Designing a nanobody against a DUF2922 family protein from Tissierellia

Target sequence: MKRLQMTFKNADSDRKSVSIANMKEDISAENVKEASKEIIETGVFTVKDKPFTKLSKAEVIETTKTILVEEQN

Starting nanobody, numbered sequentially along the chain: QVQLVETGGGLVQAGGSLRLSCATSGFSVRHRYGGWYRQAPGKERELVASIYPRGFIYYADSVKGRFTISRDNAKNTISLEMNSLKPDDTAVYYCNIQDLRRGGGSNWGQGTQVTVSS

In silico complex, binder last:
């Protein structure tokens, strides 16, 4: 499963990242930019008590684990 | 007139499950922000989960993997499925719905009590 991490900043350029569980399969730059406007408009996130004002970046993160050592029964 | 009613709260043992529902009248939940918040006695209200108009979903770290938010357009509800409940989840849970398209208003329900016994 892919994970979307969005990094926002407040009016003082303080940064904070949030991880988004995306229920839709199509993660495009346009959809992410529009979603960032929704997230900012709700005003539910703050950093240093100031709300987000701008999306700084958004990254899709995929994690792969390879077991090198595992204890057996 | 716009109304929000939270249901589904109750008393449950640790490890149990509950499903909260936020029923709305007077407007559609389609394409609106929906959020579930909670407030324990003596604490500030905190955001638990959000679903955005474009379907993006946020969970607080304390509930990630245990709670699931969903929107049901046919029933006109926003729901919170809560699994693996812990005593720390004890709180009044509030639904919040916002219309972001026209600088629209924010609507809150009266809350539903969730009590998780150890």
């Amino acid at each position: 499963m892919k994970r979307l991490q969005m990094t926002f900043k407040n009016a003082d350029s303080d940064r904070k990242s949030v991880s988004i569980a995306n229920m839709k399969e199509d993660i495009s730059a346009e959809n992410v930019k529009e979603a960032s406007k929704e997230i900012i408009e709700t005003g539910v996130f703050t950093v240093k008590d100031k709300p987000f004002t701008k999306l700084s970046k958004a990254e899709v993160i995929e994690t792969t684990k390879t077991i090198l050592v595992e204890e057996q029964n | 007139q716009v109304q929000l009613v939270e249901t589904g709260g109750g008393l449950v043992q640790a490890g149990g499950s509950l499903r909260l529902s936020c029923a709305t009248s007077g407007f559609s939940v389609r394409h609106r922000y929906g959020g579930w918040y909670r407030q324990a006695p003596g604490k500030e209200r905190e955001l638990v989960a959000s679903i955005y108009p474009r379907g993006f979903i946020y969970y607080a770290d304390s509930v990630k993997g245990r709670f699931t938010i969903s929107r049901d357009n046919a029933k006109n509800t926003i729901s919170l499925e809560m699994n693996s409940l812990k005593p720390d989840d004890t709180a009044v849970y509030y639904c919040n719905i916002q219309d972001l398209r026209r600088g629209g208003g924010s609507n809150w329900g009266q809350g539903t009590q969730v009590t998780v016994s150890s």

All structures and effects described here are computed predictions that have not been checked by measurement.

1. The binder's Y33, in CDR1, rests on target T42, and its Y52, in CDR2, lies against E38, I39 and T42 of a target helix. Should we expect Y33H with Y52G to leave binding intact, or change it? Change it, much for the worse, so the starting design remains the parent, the best design so far. The mutant cannot be placed reliably on the target. Removing one ring and shrinking the other probably leaves too little surface to cover the helix.

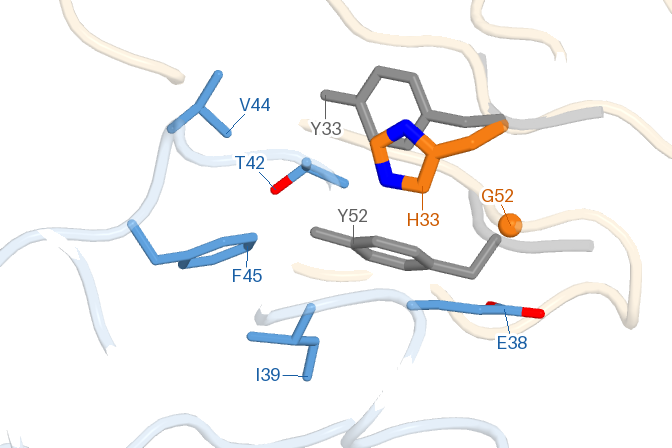
Y52G and Y33H beside target E38, I39 and T42, with old side chains in gray, new ones in orange and target residues in blue. Here and below, any dashes link polar atoms that lie close in one sampled model; the discussion ignores those that don't recur across predictions.

2. Binder R30 has no steady contact with the target, while Y52 touches target E38, I39 and T42. How does the mutant with R30S and Y52F stack up against the parent on predicted binding? Ahead of it, and it becomes the new parent. F52 keeps target I39 and T42 and exchanges E38 for F45, although binder F56 loses target V32. Since S30 also makes no lasting contact, the likelier explanation is that a ring without its hydroxyl better suits this largely nonpolar patch.

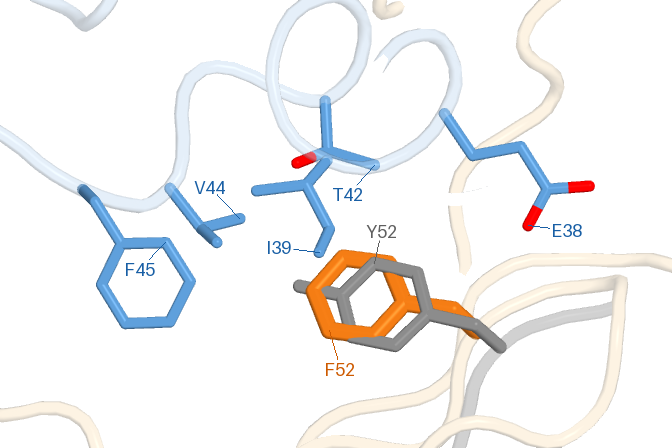
Y52F beside target E38, I39, T42 and F45.

3. Binder P53 touches target E38, and Q98, in CDR3, rests on target T42 and hydrogen-bonds to its backbone. Judge the mutant with P53N and Q98L: does predicted binding drop? Yes, it drops, and the parent stays. The backbone of N53 bonds to target E38, but L98 cannot supply glutamine's hydrogen bond. Binder L47, R54 and F56 also lose some packing. The missing bond or a loop loosened without its proline could be responsible.

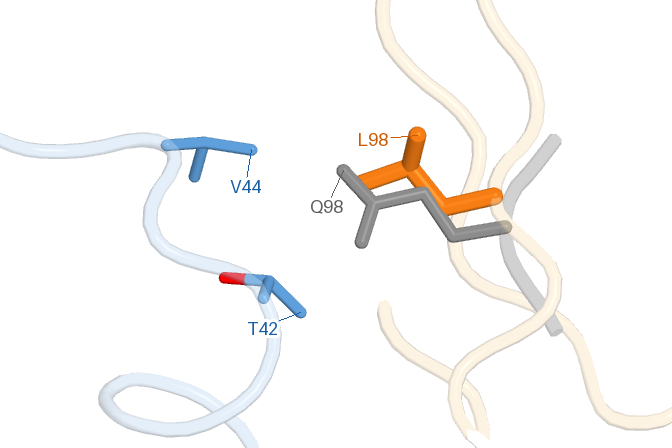
Q98L beside target T42 and V44.

4. Binder F52 covers target I39, T42 and F45, and L100, in CDR3, lies along target E38, E41 and T42. Do F52L and L100Y leave the modelled affinity intact? No, it falls sharply, and neither is kept. L52 reaches only target I39, Y100 loses target E38, and nearby binder residues slip off target V44 and M6. Leucine may be too small to span the patch that the ring covers.

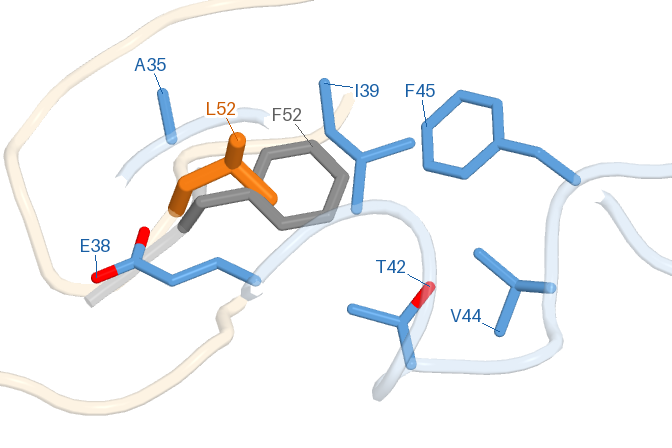
F52L beside target I39, T42 and F45.

5. Binder F52 meets target I39, T42 and F45, while Y59, in CDR2, touches target A21. Compared with the parent, do F52I and Y59F improve predicted binding? No, it declines, and the parent is retained. F59 still touches target A21, but I52 shifts to target A35 and I39, and binder L47 loses target V44. These changes point to position 52, where a branched side chain seems a poor replacement for a flat ring.

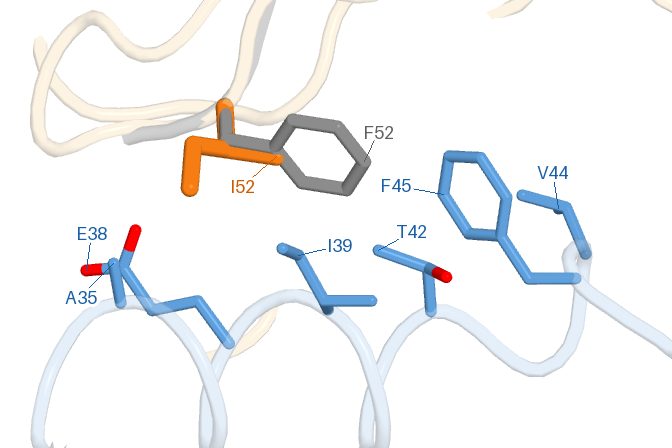
F52I beside target A35, I39, T42 and F45.

6. In CDR2, the backbone of binder G55 hydrogen-bonds to target N22, and Y58 lies against target V18 and F45. Should we expect G55L with Y58S to preserve binding, or change it? Change it, greatly for the worse, and both are discarded. No dependable bound arrangement emerges, so the reasons are tentative. Leucine may crowd or strain a turn suited to glycine, while serine offers little of tyrosine's packing surface.

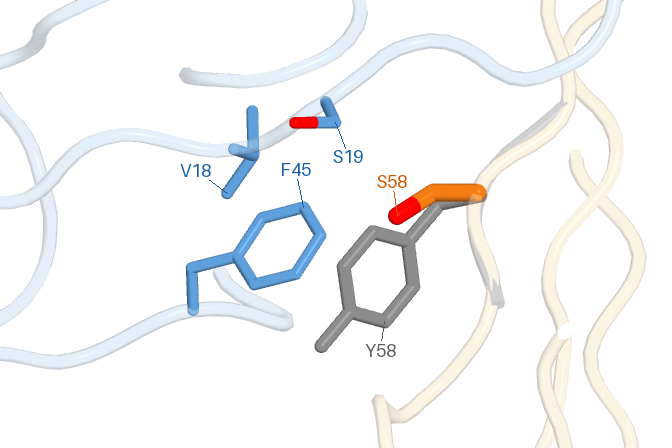
Y58S near target V18, S19 and F45, with the mutant laid onto the parent's pose.

7. Binder Y33 touches target T42 and V44, and G55 bonds through its backbone to target N22. How does the mutant with Y33M and G55H compare with the parent on computed binding? Far behind it, so the parent stands. M33 keeps only target T42, and H55 merely grazes target N22, M23 and K24, without the hydrogen bond. Binder R54 also lets go of target E38, suggesting that bulk at position 55 displaces the neighboring part of the loop.

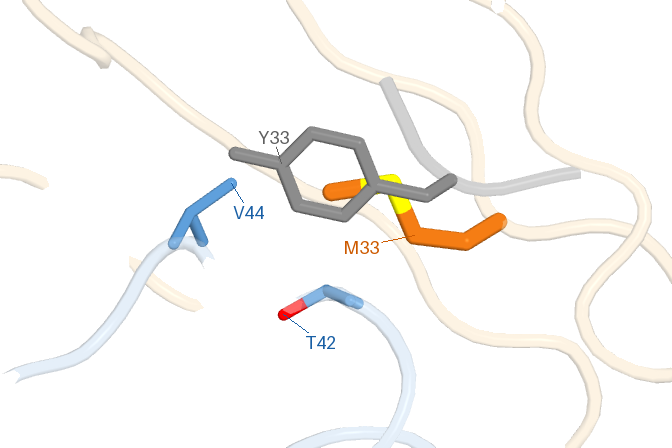
Y33M beside target T42 and V44.

8. Binder P53 and L100 both touch target E38, and L100 also reaches target E41 and T42. Judge the mutant with P53H and L100Y: does predicted binding drop? Yes, and neither substitution is carried forward. H53 contacts target E38 and bonds to it through the backbone, but binder R54 loses those same interactions. Y100 gives up target T42, and binder F56 loses target M6. The larger side chains may change how the binder sits on the helix.

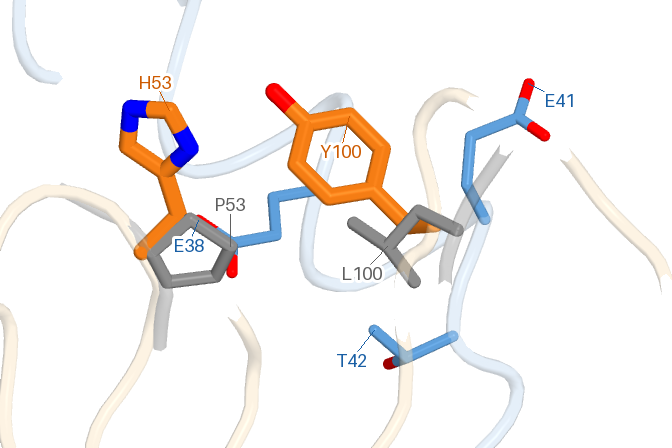
L100Y and P53H beside target E38, E41 and T42.

9. Binder G55 bonds to target N22, and its neighbor F56 nestles among target L4, M6, I20, I27 and A35. Do G55S and F56I leave the predicted affinity intact? No, it drops, and the parent stays. S55 preserves the backbone hydrogen bond, whereas I56 reaches only target I20 and A35. An underfilled hydrophobic pocket is the likely cost, though serine may contribute.

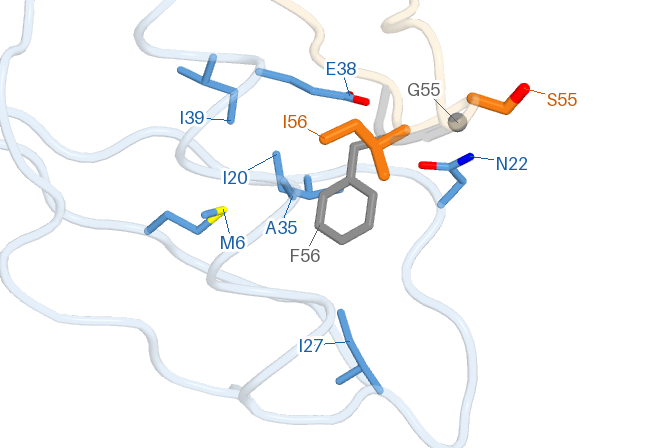
F56I and G55S beside target M6, I20, N22, I27 and A35.

10. Binder G55 bonds to target N22, while Y58 leans on target V18 and F45. Relative to the parent, is modelled binding improved by G55N with Y58M? No, it declines steeply, and both are set aside. N55 only brushes target E38, M58 moves to target I20, and packing on target V44 and L4 is lost nearby. Both positions have changed partners, which suggests that CDR2 no longer sits as it does in the parent.

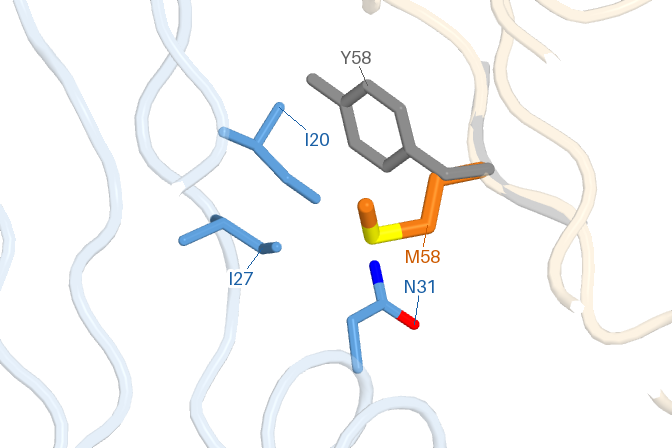
Y58M near target I20, I27 and N31, with the parent laid onto the mutant's pose.

11. Binder Y33 rests on target T42 and V44, and F52 on target I39, T42 and F45. Should we expect Y33F with F52M to leave binding intact, or change it? Change it, much for the worse, so neither is kept. Both new residues retain the old partners, and M52 adds target E38, so their own contacts do not explain the result. The cost may be indirect, since binder L47 loses target V44 and binder F56 loses target L4 and M6.

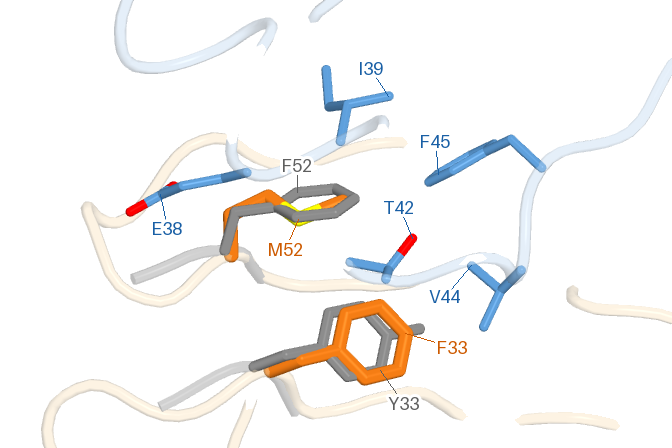
F52M and Y33F beside target E38, I39, T42, V44 and F45.

12. Binder Y33 covers target T42 and V44, and Y58 covers target V18 and F45. How does the mutant with Y33A and Y58F stack up against the parent on predicted binding? Far behind it, and the parent remains. F58 keeps the same partners, but A33 scarcely reaches target T42, and binder F56 loses target M6. Removing the ring at 33 is the likelier cause, although a role for the hydroxyl at 58 cannot be excluded.

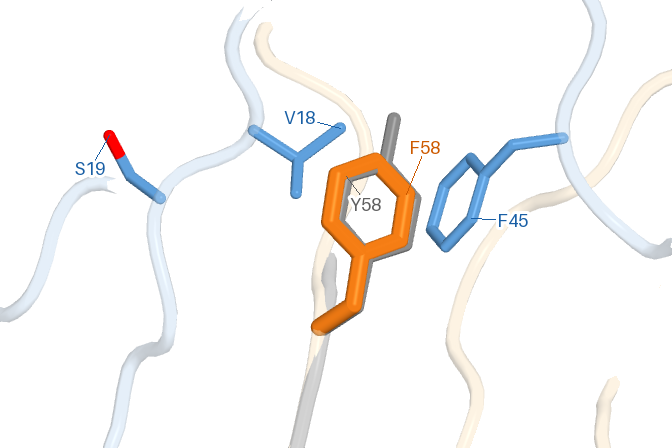
Y58F beside target V18, S19 and F45.

13. Binder F52 lies on target I39, T42 and F45, with P53 against target E38. Judge the mutant with F52R and P53G: does computed binding drop? Yes, severely, and both are discarded. The complex is too uncertain for its contacts to be read. Arginine would bring a charge into a mostly nonpolar patch, and glycine would free a backbone that proline restrains, so either could be costly.

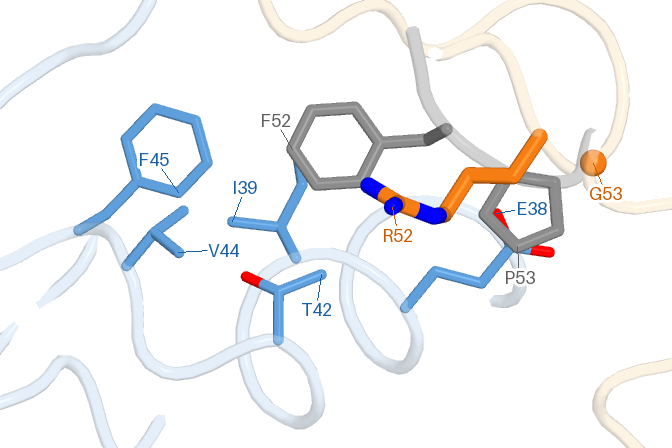
F52R and P53G beside target E38, I39, T42 and F45.

14. Binder P53 touches target E38, and the backbone of G55 bonds to target N22. Do P53G and G55H leave the predicted affinity intact? No, it falls a long way, and the parent stands. The mutant finds no convincing position on the target. Each substitution has also fared poorly with a different partner, which fits the idea that this turn needs rigidity at 53 and very little bulk at 55.

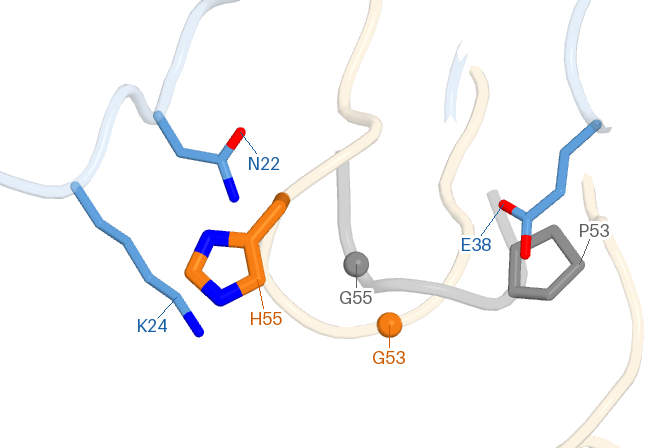
G55H and P53G near target N22, K24 and E38, with the mutant laid onto the parent's pose.

15. Binder V29 and R32 lie in CDR1, and neither touches the target consistently. Compared with the parent, do V29I and R32K improve predicted binding? Yes, it improves, and this mutant becomes the parent. I29 and K32 make no steady target contact either, so direct contacts do not explain the gain. One or both of these conservative substitutions might help settle the loop that carries binder Y33.

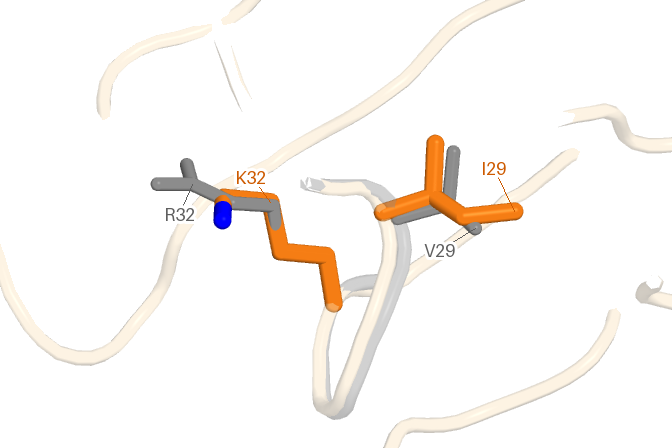
V29I and R32K, with no target residue close enough to be drawn.

16. Binder Y33 touches target T42 and V44. In CDR2, I57 lies against target A21 and N22, pairing backbone to backbone with the first and hydrogen-bonding to the second. Should we expect Y33V with I57N to preserve binding, or change it? Change it, far for the worse, and neither is kept. No reliable complex emerges. Asparagine could in principle make the same backbone bonds, so lost nonpolar packing at 57 or valine's short reach at 33 seems more likely to blame.

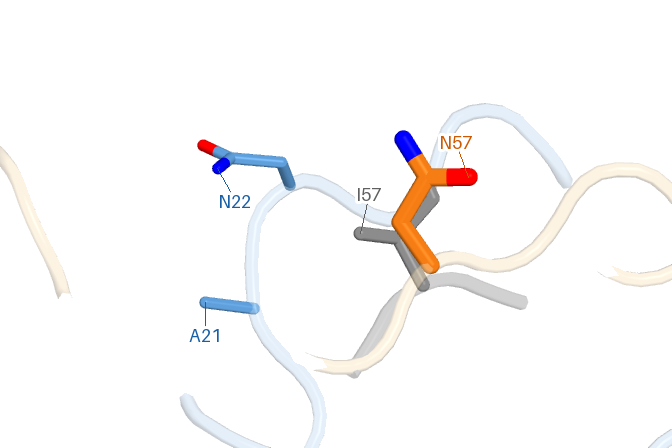
I57N beside target A21 and N22.

17. Binder F52 now contacts target I39, T42 and V44, and L100 contacts target E38, E41 and T42. How does the mutant with F52M and L100F measure up to the parent on modelled binding? Far behind it, so the parent stays. M52 touches target E38, I39 and F45, while F100 keeps only target T42. Binder Y33, L47 and R54 also lose some packing. Flexible methionine may support its neighbors less well than a ring, and phenylalanine at 100 may fit the helix less closely than leucine.

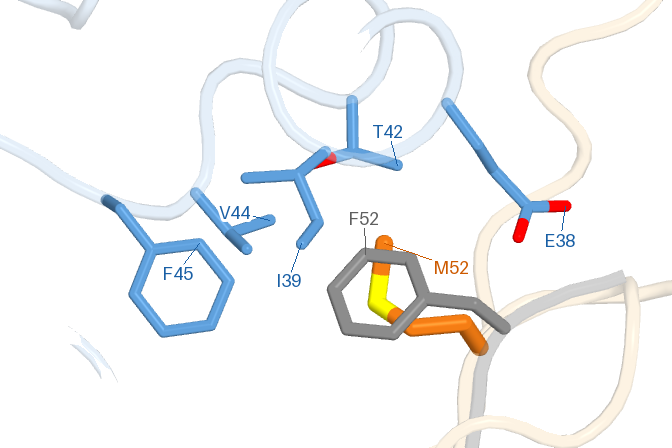
F52M beside target E38, I39, T42, V44 and F45.

18. Binder F56 fills the pocket formed by target L4, M6, I20, I27 and A35, while Y59 touches target A21. Judge the mutant with F56L and Y59L: does predicted binding drop? Yes, it drops, and both are set aside. L59 keeps target A21, but L56 touches only target I20 and I39. Binder R54 gains a salt bridge to target E25, while binder G55 and I57 lose their hydrogen bonds to target N22. The new charge pair apparently cannot offset the emptier pocket and lost bonds.

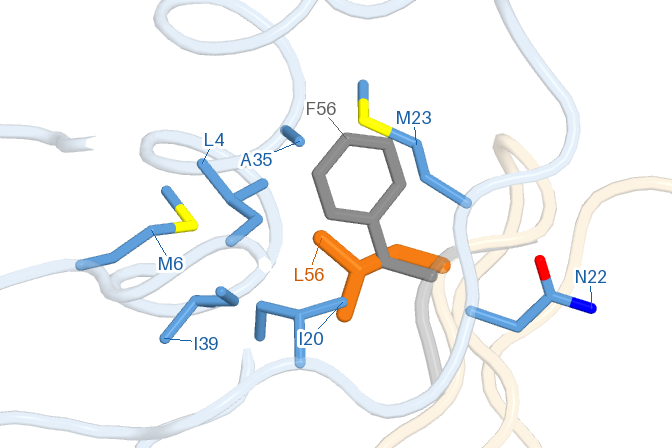
F56L beside target L4, M6, I20, A35 and I39.

The best design overall is mutant 15, which carries V29I, R30S, R32K and Y52F. It is predicted to bind far better than the starting nanobody, and its interface is modelled with moderate confidence.

Final sequence: QVQLVETGGGLVQAGGSLRLSCATSGFSISHKYGGWYRQAPGKERELVASIFPRGFIYYADSVKGRFTISRDNAKNTISLEMNSLKPDDTAVYYCNIQDLRRGGGSNWGQGTQVTVSS

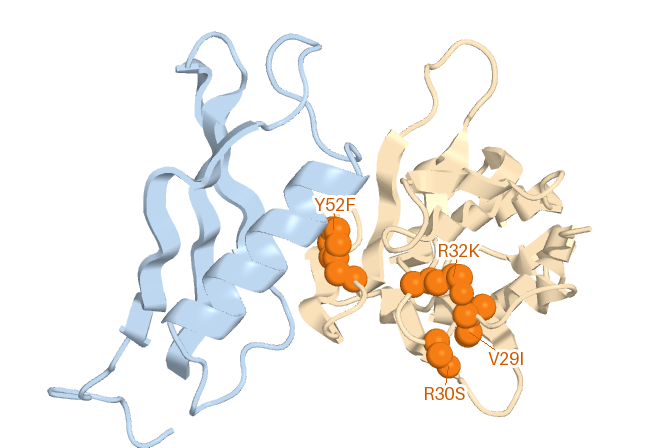
The whole final complex, with the target in pale blue, the binder in pale orange and the side chains that differ from the start as orange spheres.

The predictions favor a binder that covers this target's nonpolar surface with aromatic rings, mostly from CDR2. They favor phenylalanine at 52 against target I39, T42 and V44, and phenylalanine at 56 in the pocket around target L4, M6 and I20. Binder Y33 covers target T42 and V44, Y58 covers target V18 and F45, and framework L47 adds packing on target V44 and F45.

Around these rings, the favored binder keeps P53 and G55, which probably shape the loop, along with backbone hydrogen bonds from R54 to target E38, G55 to target N22, and I57 to target A21 and N22. In CDR3, it keeps a hydrogen-bonding glutamine at 98 and a leucine at 100 against the target helix. The CDR1 positions outside the interface, 29, 30 and 32, appear to leave room for change.

The predictions disfavor nonaromatic residues at 52 and 56, replacement of the tyrosines at 33 and 58, loss of the proline at 53, bulk at 55 and rings at 100. Because every substitution comes paired with another, these preferences are inferences, firmest where several different mutants agree, as at 33, 52 and 55.